Researcher: The target is a phage tail assembly protein from unclassified Crossiella: MTSFTLADLHAEMERQFGDFTYTTEAGPVRLRAVLRLPEADRSKVEQLLSSLDGSTTRTTNDTMAVMRHVLCLCADQPDRLFTELDAQPEAAALVLVLFQRWAEHTQPGEASRSAS

The starting antibody Fv is: VH: EVQLQQSGPELVQPGASVKISCKTSGYSSILDIFHWVKQSHGKSLEWIGGIFLLLKLASYKQSFKDKATLTVDKSSSTAYMELNSLTSEDSAVYYCATKRLLYWGQGTLVTVSA VL: DILLTQSPAILSVSPGERVSFSCRASQSVSNELHWFQQRINGSPRLLIEYANRLVSGIPSRFSGSGSGTDFTLTINSVESEDIADYYCQQAFTTPYTFGSGTKLEIK

Here is the predicted structure of the unmutated complex.
């Protein structure tokens, strides 16, 4: 058989739209690429990201709330993620760092990916 | 076609400032970080810093913190790096790059006359 | 800062030969080690990201391996257009750093 299957589609999706994995003491948390989210969640993430775009008048707390909301929608285990981060006195800075890493590492790639 | 087009070469005197532009076409993402990289003649590449477009938040290697200023103009899809108080040690090719260093500009040669 | 040490500084090989480039990090960078080619007068060109993931459009003769502190870029059959400098780069932590480079020469 030479037909392309659903499993083949999933493998290709994994190669093109990689997720970012953050490992907590309670186990891994997968931060999904935006395109891999269910449509309703994807639409909300896009709305939240647009609300940050171009604004310099938002307070630090407002910006942090938006970033946390985006990470919550992207995470497969949001409670696990925030239980670890919010235990840290530097939680706000850690959220910012994690958000930037998620944003840079989950954009669609043009790379061919292989397991090794 | 993705292109990062940088401004042309600069020949300047010591103590001057220069502002290098990097215009993006064929690609746009508010989640990108625009990185800037220095390469002195015959030497390796040195990361200067990056600017996160969504938040317009710049970060710098410590040695460049007082040397470089990164800005962005989203309406023109152009990133900028300003280098101040130039010395001969700043003579180099400067690159912009984005999407995890996949797309690179052609480089801008800065020559500080001795 | 994470120091990346590349060896050797110069590789001189004949067309068709297999060649390997070494990069060692002063501390673990997990899999966030990337490889670049730079031809004379050219911009850096990303070959391999995340240690072993071939970038789209890069010839399959290029491959990467390693994790943690020891990484290898391999060209399994060198071609004349591969004459260039090769750099490793880590993106595990800021400041991002590059290795000193390895020059590939073709006889």
């Amino acid at each position: 058989m030479t037909s392309f299957t659903l499993a083949d589609l999933h493998a290709e999706m994994e190669r093109q739209f990689g997720d970012f994995t953050y490992t907590t003491e309670a186990g891994p948390v997968r931060l999904r690429a935006v395109l891999r989210l269910p449509e309703a969640d994807r639409s909300k993430v896009e709305q939240l990201l647009s609300s940050l775009d171009g604004s310099t008048t938002r307070t630090t707390n407002d910006t942090m709330a938006v970033m946390r909301h985006v990470l919550c929608l992207c995470a497969d285990q949001p409670d696990r993620l925030f239980t670890e981060l919010d235990a840290q006195p530097e939680a706000a800075a850690l959220v910012l760092v994690l958000f930037q890493r998620w944003a840079e590492h989950t954009q669609p790639g043009e790379a061919s990916r292989s397991a090794s | 076609e993705v292109q990062l087009q940088q401004s042309g070469p600069e020949l300047v005197q010591p103590g001057a400032s220069v502002k290098i532009s990097c215009k993006t076409s064929g690609y746009s993402s508010i989640l990108d970080i625009f990185h800037w990289v220095k390469q002195s003649h015959g030497k390796s590449l040195e990361w200067i810093g990056g600017i996160f477009l969504l938040l317009k938040l710049a970060s710098y290697k410590q040695s460049f913190k007082d040397k470089a200023t990164l800005t962005v103009d989203k309406s023109s899809s152009t990133a900028y790096m300003e280098l101040n108080s130039l010395t001969s040690e700043d003579s180099a090719v400067y690159y912009c790059a984005t999407k995890r260093l996949l797309y690179w500009g052609q480089g801008t040669l800065v020559t500080v006359s001795a | 800062d994470i120091l990346l040490t590349q060896s050797p500084a110069i590789l001189s090989v004949s067309p068709g030969e297999r060649v390997s480039f070494s990069c060692r990090a002063s501390q673990s960078v997990s899999n966030e080690l990337h490889w670049f080619q730079q031809r004379i007068n050219g911009s850096p060109r990303l070959l391999i990201e995340y240690a072993n993931r071939l970038v789209s459009g890069i010839p399959s003769r290029f491959s990467g391996s390693g994790s943690g502190t020891d990484f290898t870029l391999t060209i399994n059959s060198v071609e004349s257009e591969d004459i260039a400098d090769y750099y490793c780069q880590q993106a595990f932590t800021t400041p991002y750093t590059f290795g000193s480079g390895t020059k590939l020469e073709i006889k």

Modeller: Every structure and binding outcome here is a prediction from a modelled interface, not a measurement.

Researcher: Numbering each chain sequentially, with H: for heavy, L: for light and no prefix for the target, what do H:F52M, H:L57I and L:E32D do?

Modeller: The predicted effect is negative. Originally, H:F52 rests against F99, Q100 and A103, H:L57 touches L96, and L:E32 forms a salt bridge with R101. The variant cannot be placed reliably, so its contacts are unknown.

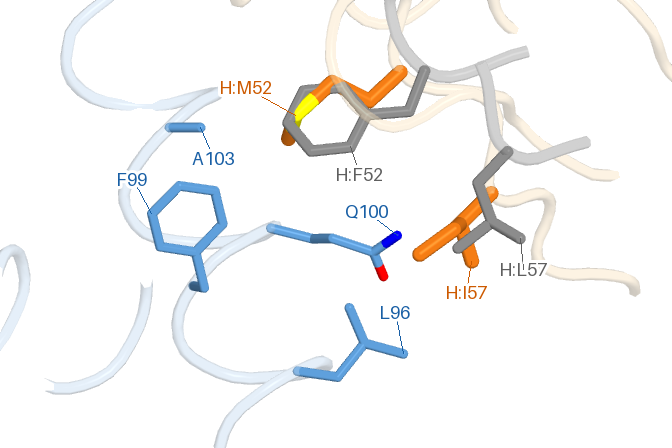
H:F52M and H:L57I near L96, F99, Q100 and A103, with old side chains gray, new ones orange and target residues blue. Only one of the repeated predictions is pictured each time, with dashes for its possible hydrogen bonds; the text counts only contacts that most of the models share.

Researcher: What about H:I30L, L:N52H and L:F92E?

Modeller: They are predicted to diminish binding sharply. Beforehand, H:I30 touches D53, the L:F92 backbone hydrogen-bonds to R101, and L:N52 has no stable contact. No dependable structure emerges to explain the loss.

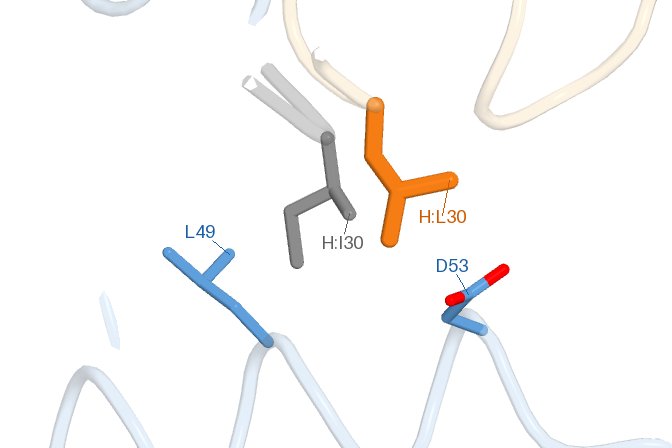
H:I30L near L49 and D53.

Researcher: And H:F52M alone?

Modeller: Its predicted effect is negative. The new binding geometry is uncertain, but flexible methionine probably covers the helical patch at F99, Q100 and A103 less well than this CDR-H2 ring.

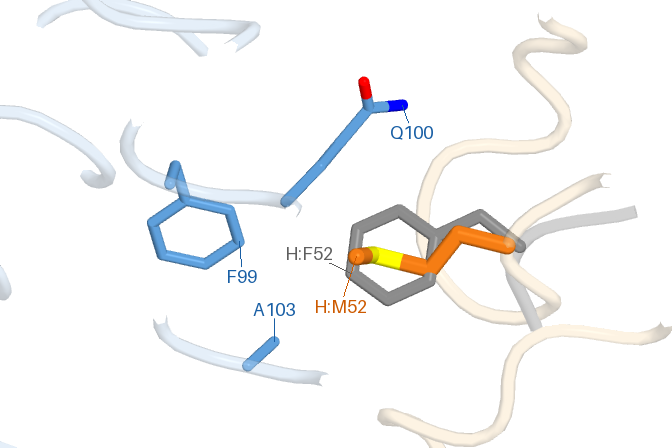
H:F52M beside F99, Q100 and A103.

Researcher: How do H:K99G, L:N52S and L:L54S fare?

Modeller: The predicted effect is strongly negative, with no trustworthy placement. Of the replaced residues, only H:K99 in CDR-H3 has a steady contact, a hydrogen bond to the P108 backbone. Glycine may forfeit it and loosen the loop, though the other substitutions could contribute.

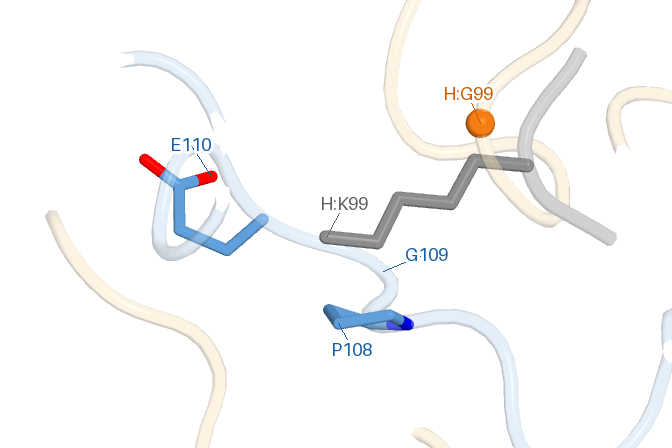
H:K99G beside P108, G109 and E110.

Researcher: What follows from H:F52Y, H:R100H and L:Y50Q?

Modeller: Predicted binding diminishes greatly, so the start remains the running best. Besides altering H:F52, this replaces H:R100, which bonds to the E104 backbone and lies against E104 and H105, and L:Y50, which hydrogen-bonds to H105. The new arrangement is too uncertain to separate their effects.

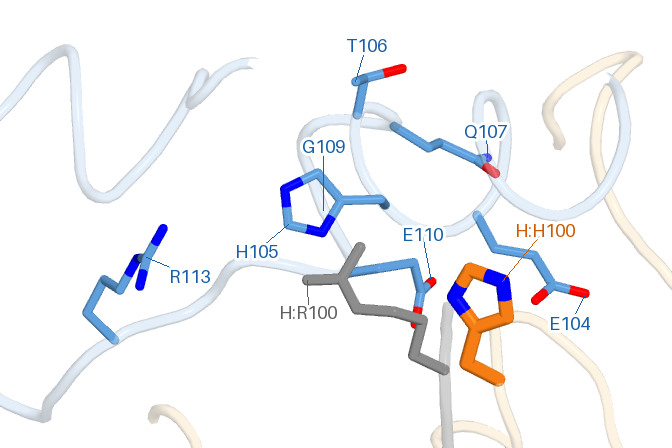
H:R100H near E104, H105 and Q107.

Researcher: What about H:I30V, H:K99R and L:S56N?

Modeller: This variant is predicted to boost binding and becomes the running best. H:V30 still touches D53, while H:R99 keeps the P108 bond and adds packing against Q107. L:N56 stays against E110, loses the hydrogen bond to its backbone, and trades A111 for R113. Arginine's broad guanidinium group may suit this target loop, but its contribution is not isolated.

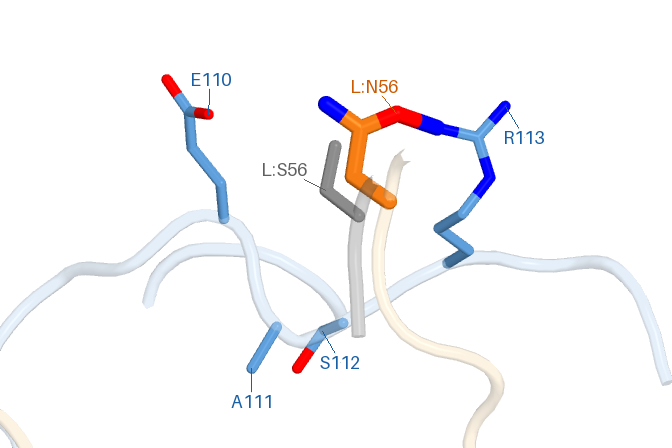
L:S56N beside E110 through R113.

Researcher: And H:I33V, H:Y103T and L:F92I?

Modeller: The predicted effect is negative. H:V33 still meets E104, and L:I92 keeps the backbone bond to R101. However, H:T103 loses a marginal touch on E110, and H:L54 comes off D53. Smaller side chains may fill the interface less well.

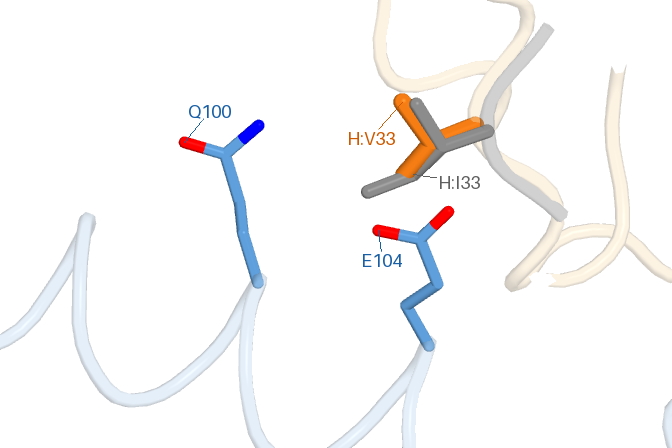
H:I33V near Q100 and E104.

Researcher: What does L:Y96K do?

Modeller: It has a positive predicted effect and is carried forward. In CDR-L3, tyrosine's hydrogen bond to E104 gives way to a salt bridge, suggesting that a positive charge suits this acidic spot on the helix.

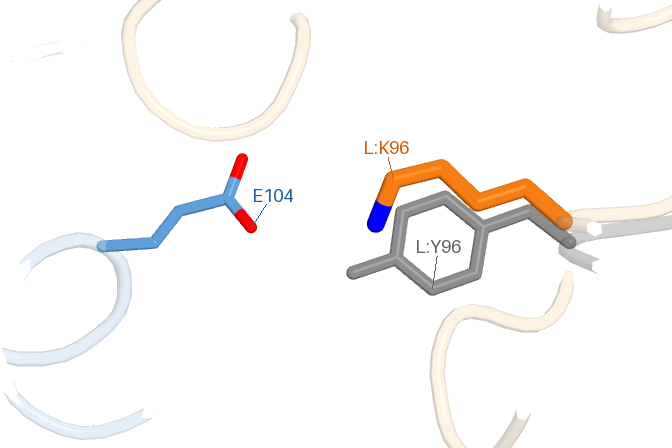
L:Y96K beside E104.

Researcher: How about H:I33F, L:N56S and L:A91S?

Modeller: Together they boost predicted binding, giving a new running best. H:F33 in CDR-H1 reaches Q100 as well as E104. L:S91 makes a backbone hydrogen bond to R101, which alanine only grazes. L:S56 remains against E110, without a backbone-to-backbone bond that L:N56 makes in the preceding design. The wider ring coverage and R101 bond plausibly outweigh that loss.

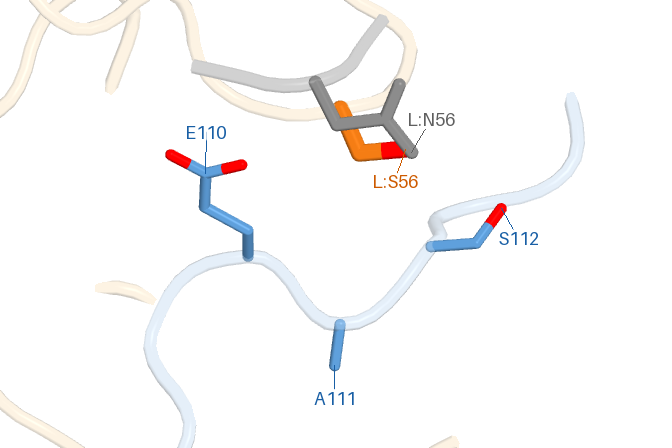
L:N56S beside E110, A111 and S112.

Researcher: And L:S56A?

Modeller: The predicted effect is neutral, so serine stays. Both residues sit against E110, suggesting that the hydroxyl adds little.

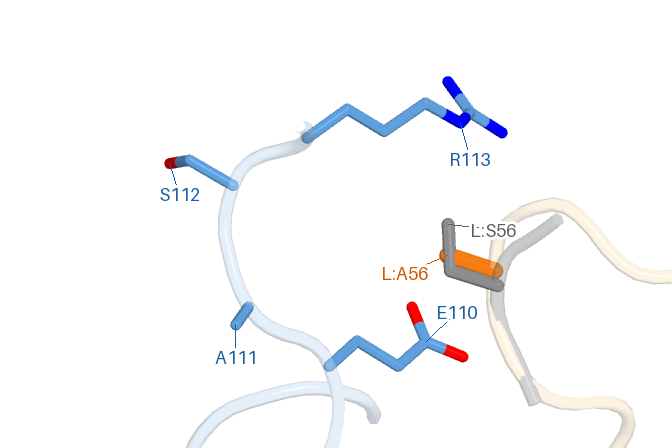
L:S56A near E110 through R113.

Researcher: What happens with H:F33Q, H:H35A and H:L102Y?

Modeller: Binding is predicted to diminish. H:Q33 exchanges ring packing for a bond to the Q100 backbone, H:A35 loses histidine's hydrogen bond to E104, and H:R99 stops resting on Q107. H:Y102 adds E110 to its G109 contact, while H:D32 bonds to Q107 and H:Y103 to the G109 backbone. These gains apparently cannot offset the losses around E104.

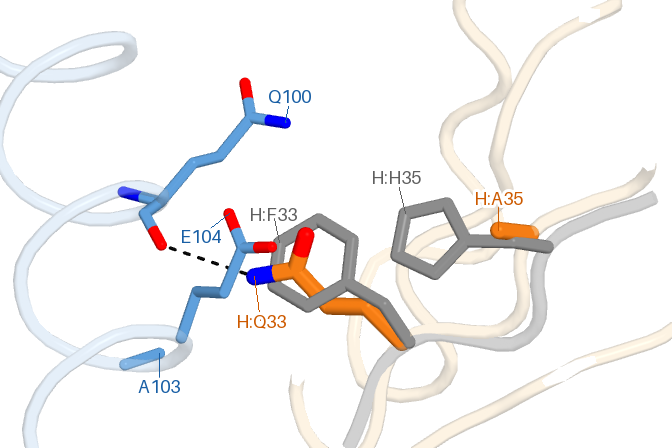
H:F33Q and H:H35A near Q100, A103 and E104.

Researcher: What about H:V30L, H:F52M and L:F92Y?

Modeller: Their predicted effect is negative. H:L30 and L:Y92 preserve the D53 and R101 contacts, but H:M52 keeps only F99, losing Q100 and A103. H:L55 gains F99, while H:R99 loses its P108 bond. The reduced helix coverage fits the result for methionine alone.

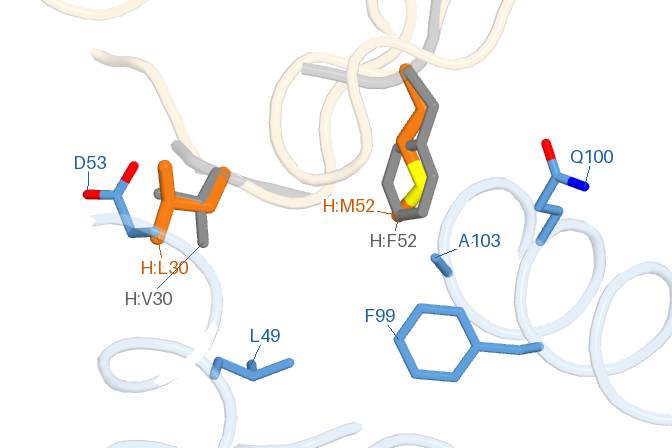
H:F52M and H:V30L near L49, D53, F99, Q100 and A103.

Researcher: And L:Y50L?

Modeller: Predicted binding is essentially unchanged, and tyrosine stays. Leucine gives up the hydrogen bond and packing with H105, and the L:K96 salt bridge to E104 also disappears. The contacts do not explain this tolerance.

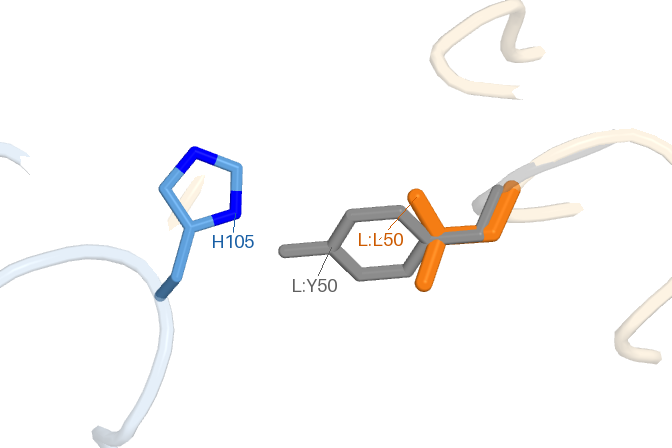
L:Y50L beside H105.

Researcher: How do H:F33I, H:R99K and L:K96Y fare?

Modeller: These reversions have a large negative predicted effect. H:I33 loses Q100, H:K99 lacks the P108 bond and only brushes Q107, and L:Y96 offers E104 a hydrogen bond instead of a salt bridge. H:D32 gains a bond to Q107, seemingly too little to compensate.

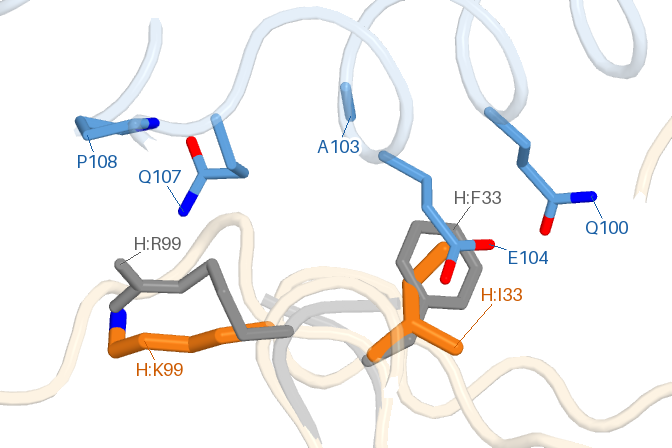
H:F33I and H:R99K near Q100, E104, Q107 and P108.

Researcher: What does H:Y103F do?

Modeller: The predicted effect is negligible, and the running best stands. Phenylalanine loses tyrosine's contact with R113, which therefore seems dispensable.

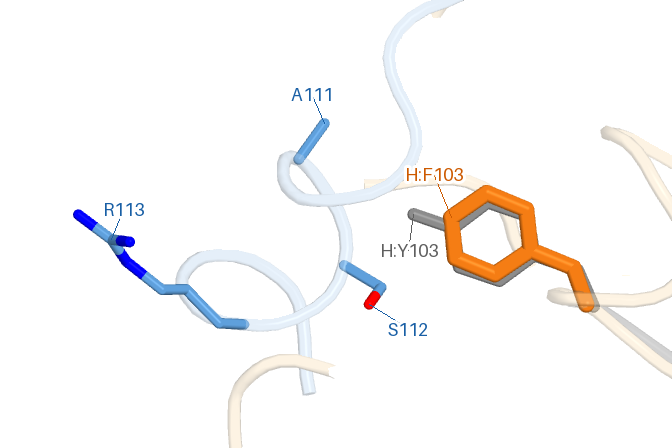
H:Y103F near A111, S112 and R113.

Researcher: Which design is best overall?

Modeller: The variant carrying H:I30V, H:I33F, H:K99R, L:A91S and L:Y96K, predicted to bind far better than the start: VH: EVQLQQSGPELVQPGASVKISCKTSGYSSVLDFFHWVKQSHGKSLEWIGGIFLLLKLASYKQSFKDKATLTVDKSSSTAYMELNSLTSEDSAVYYCATRRLLYWGQGTLVTVSA VL: DILLTQSPAILSVSPGERVSFSCRASQSVSNELHWFQQRINGSPRLLIEYANRLVSGIPSRFSGSGSGTDFTLTINSVESEDIADYYCQQSFTTPKTFGSGTKLEIK

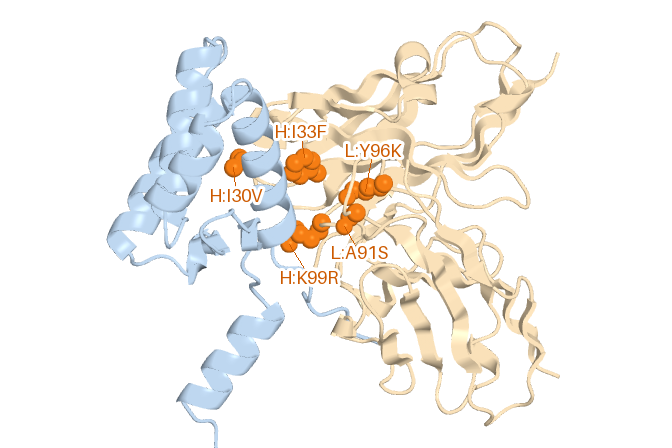
The final complex, with the target pale blue, the binder pale orange and side chains differing from the start as orange spheres.

Researcher: What does this target want from a binder?

Modeller: The predictions favor phenylalanines at H:33 and H:52 against the helix spanning F99 to E104, with H:H35 and positively charged L:K96 addressing E104, and H:R99 along Q107 and P108. Single substitutions support H:F52 and L:K96; the others rest on combined changes.

The modelled interface also uses hydrophobic H:L31 and H:L54 on the helices, H:R100 beside E104 and H105, and salt bridges from H:K74 to D53 and L:E32 to R101, though none is varied alone.

Alanine at L:56, leucine at L:50 and phenylalanine at H:103 appear individually tolerated. The predictions disfavor methionine at H:52, and combinations that shrink H:33 or strip the polar side chains from H:35 or H:99.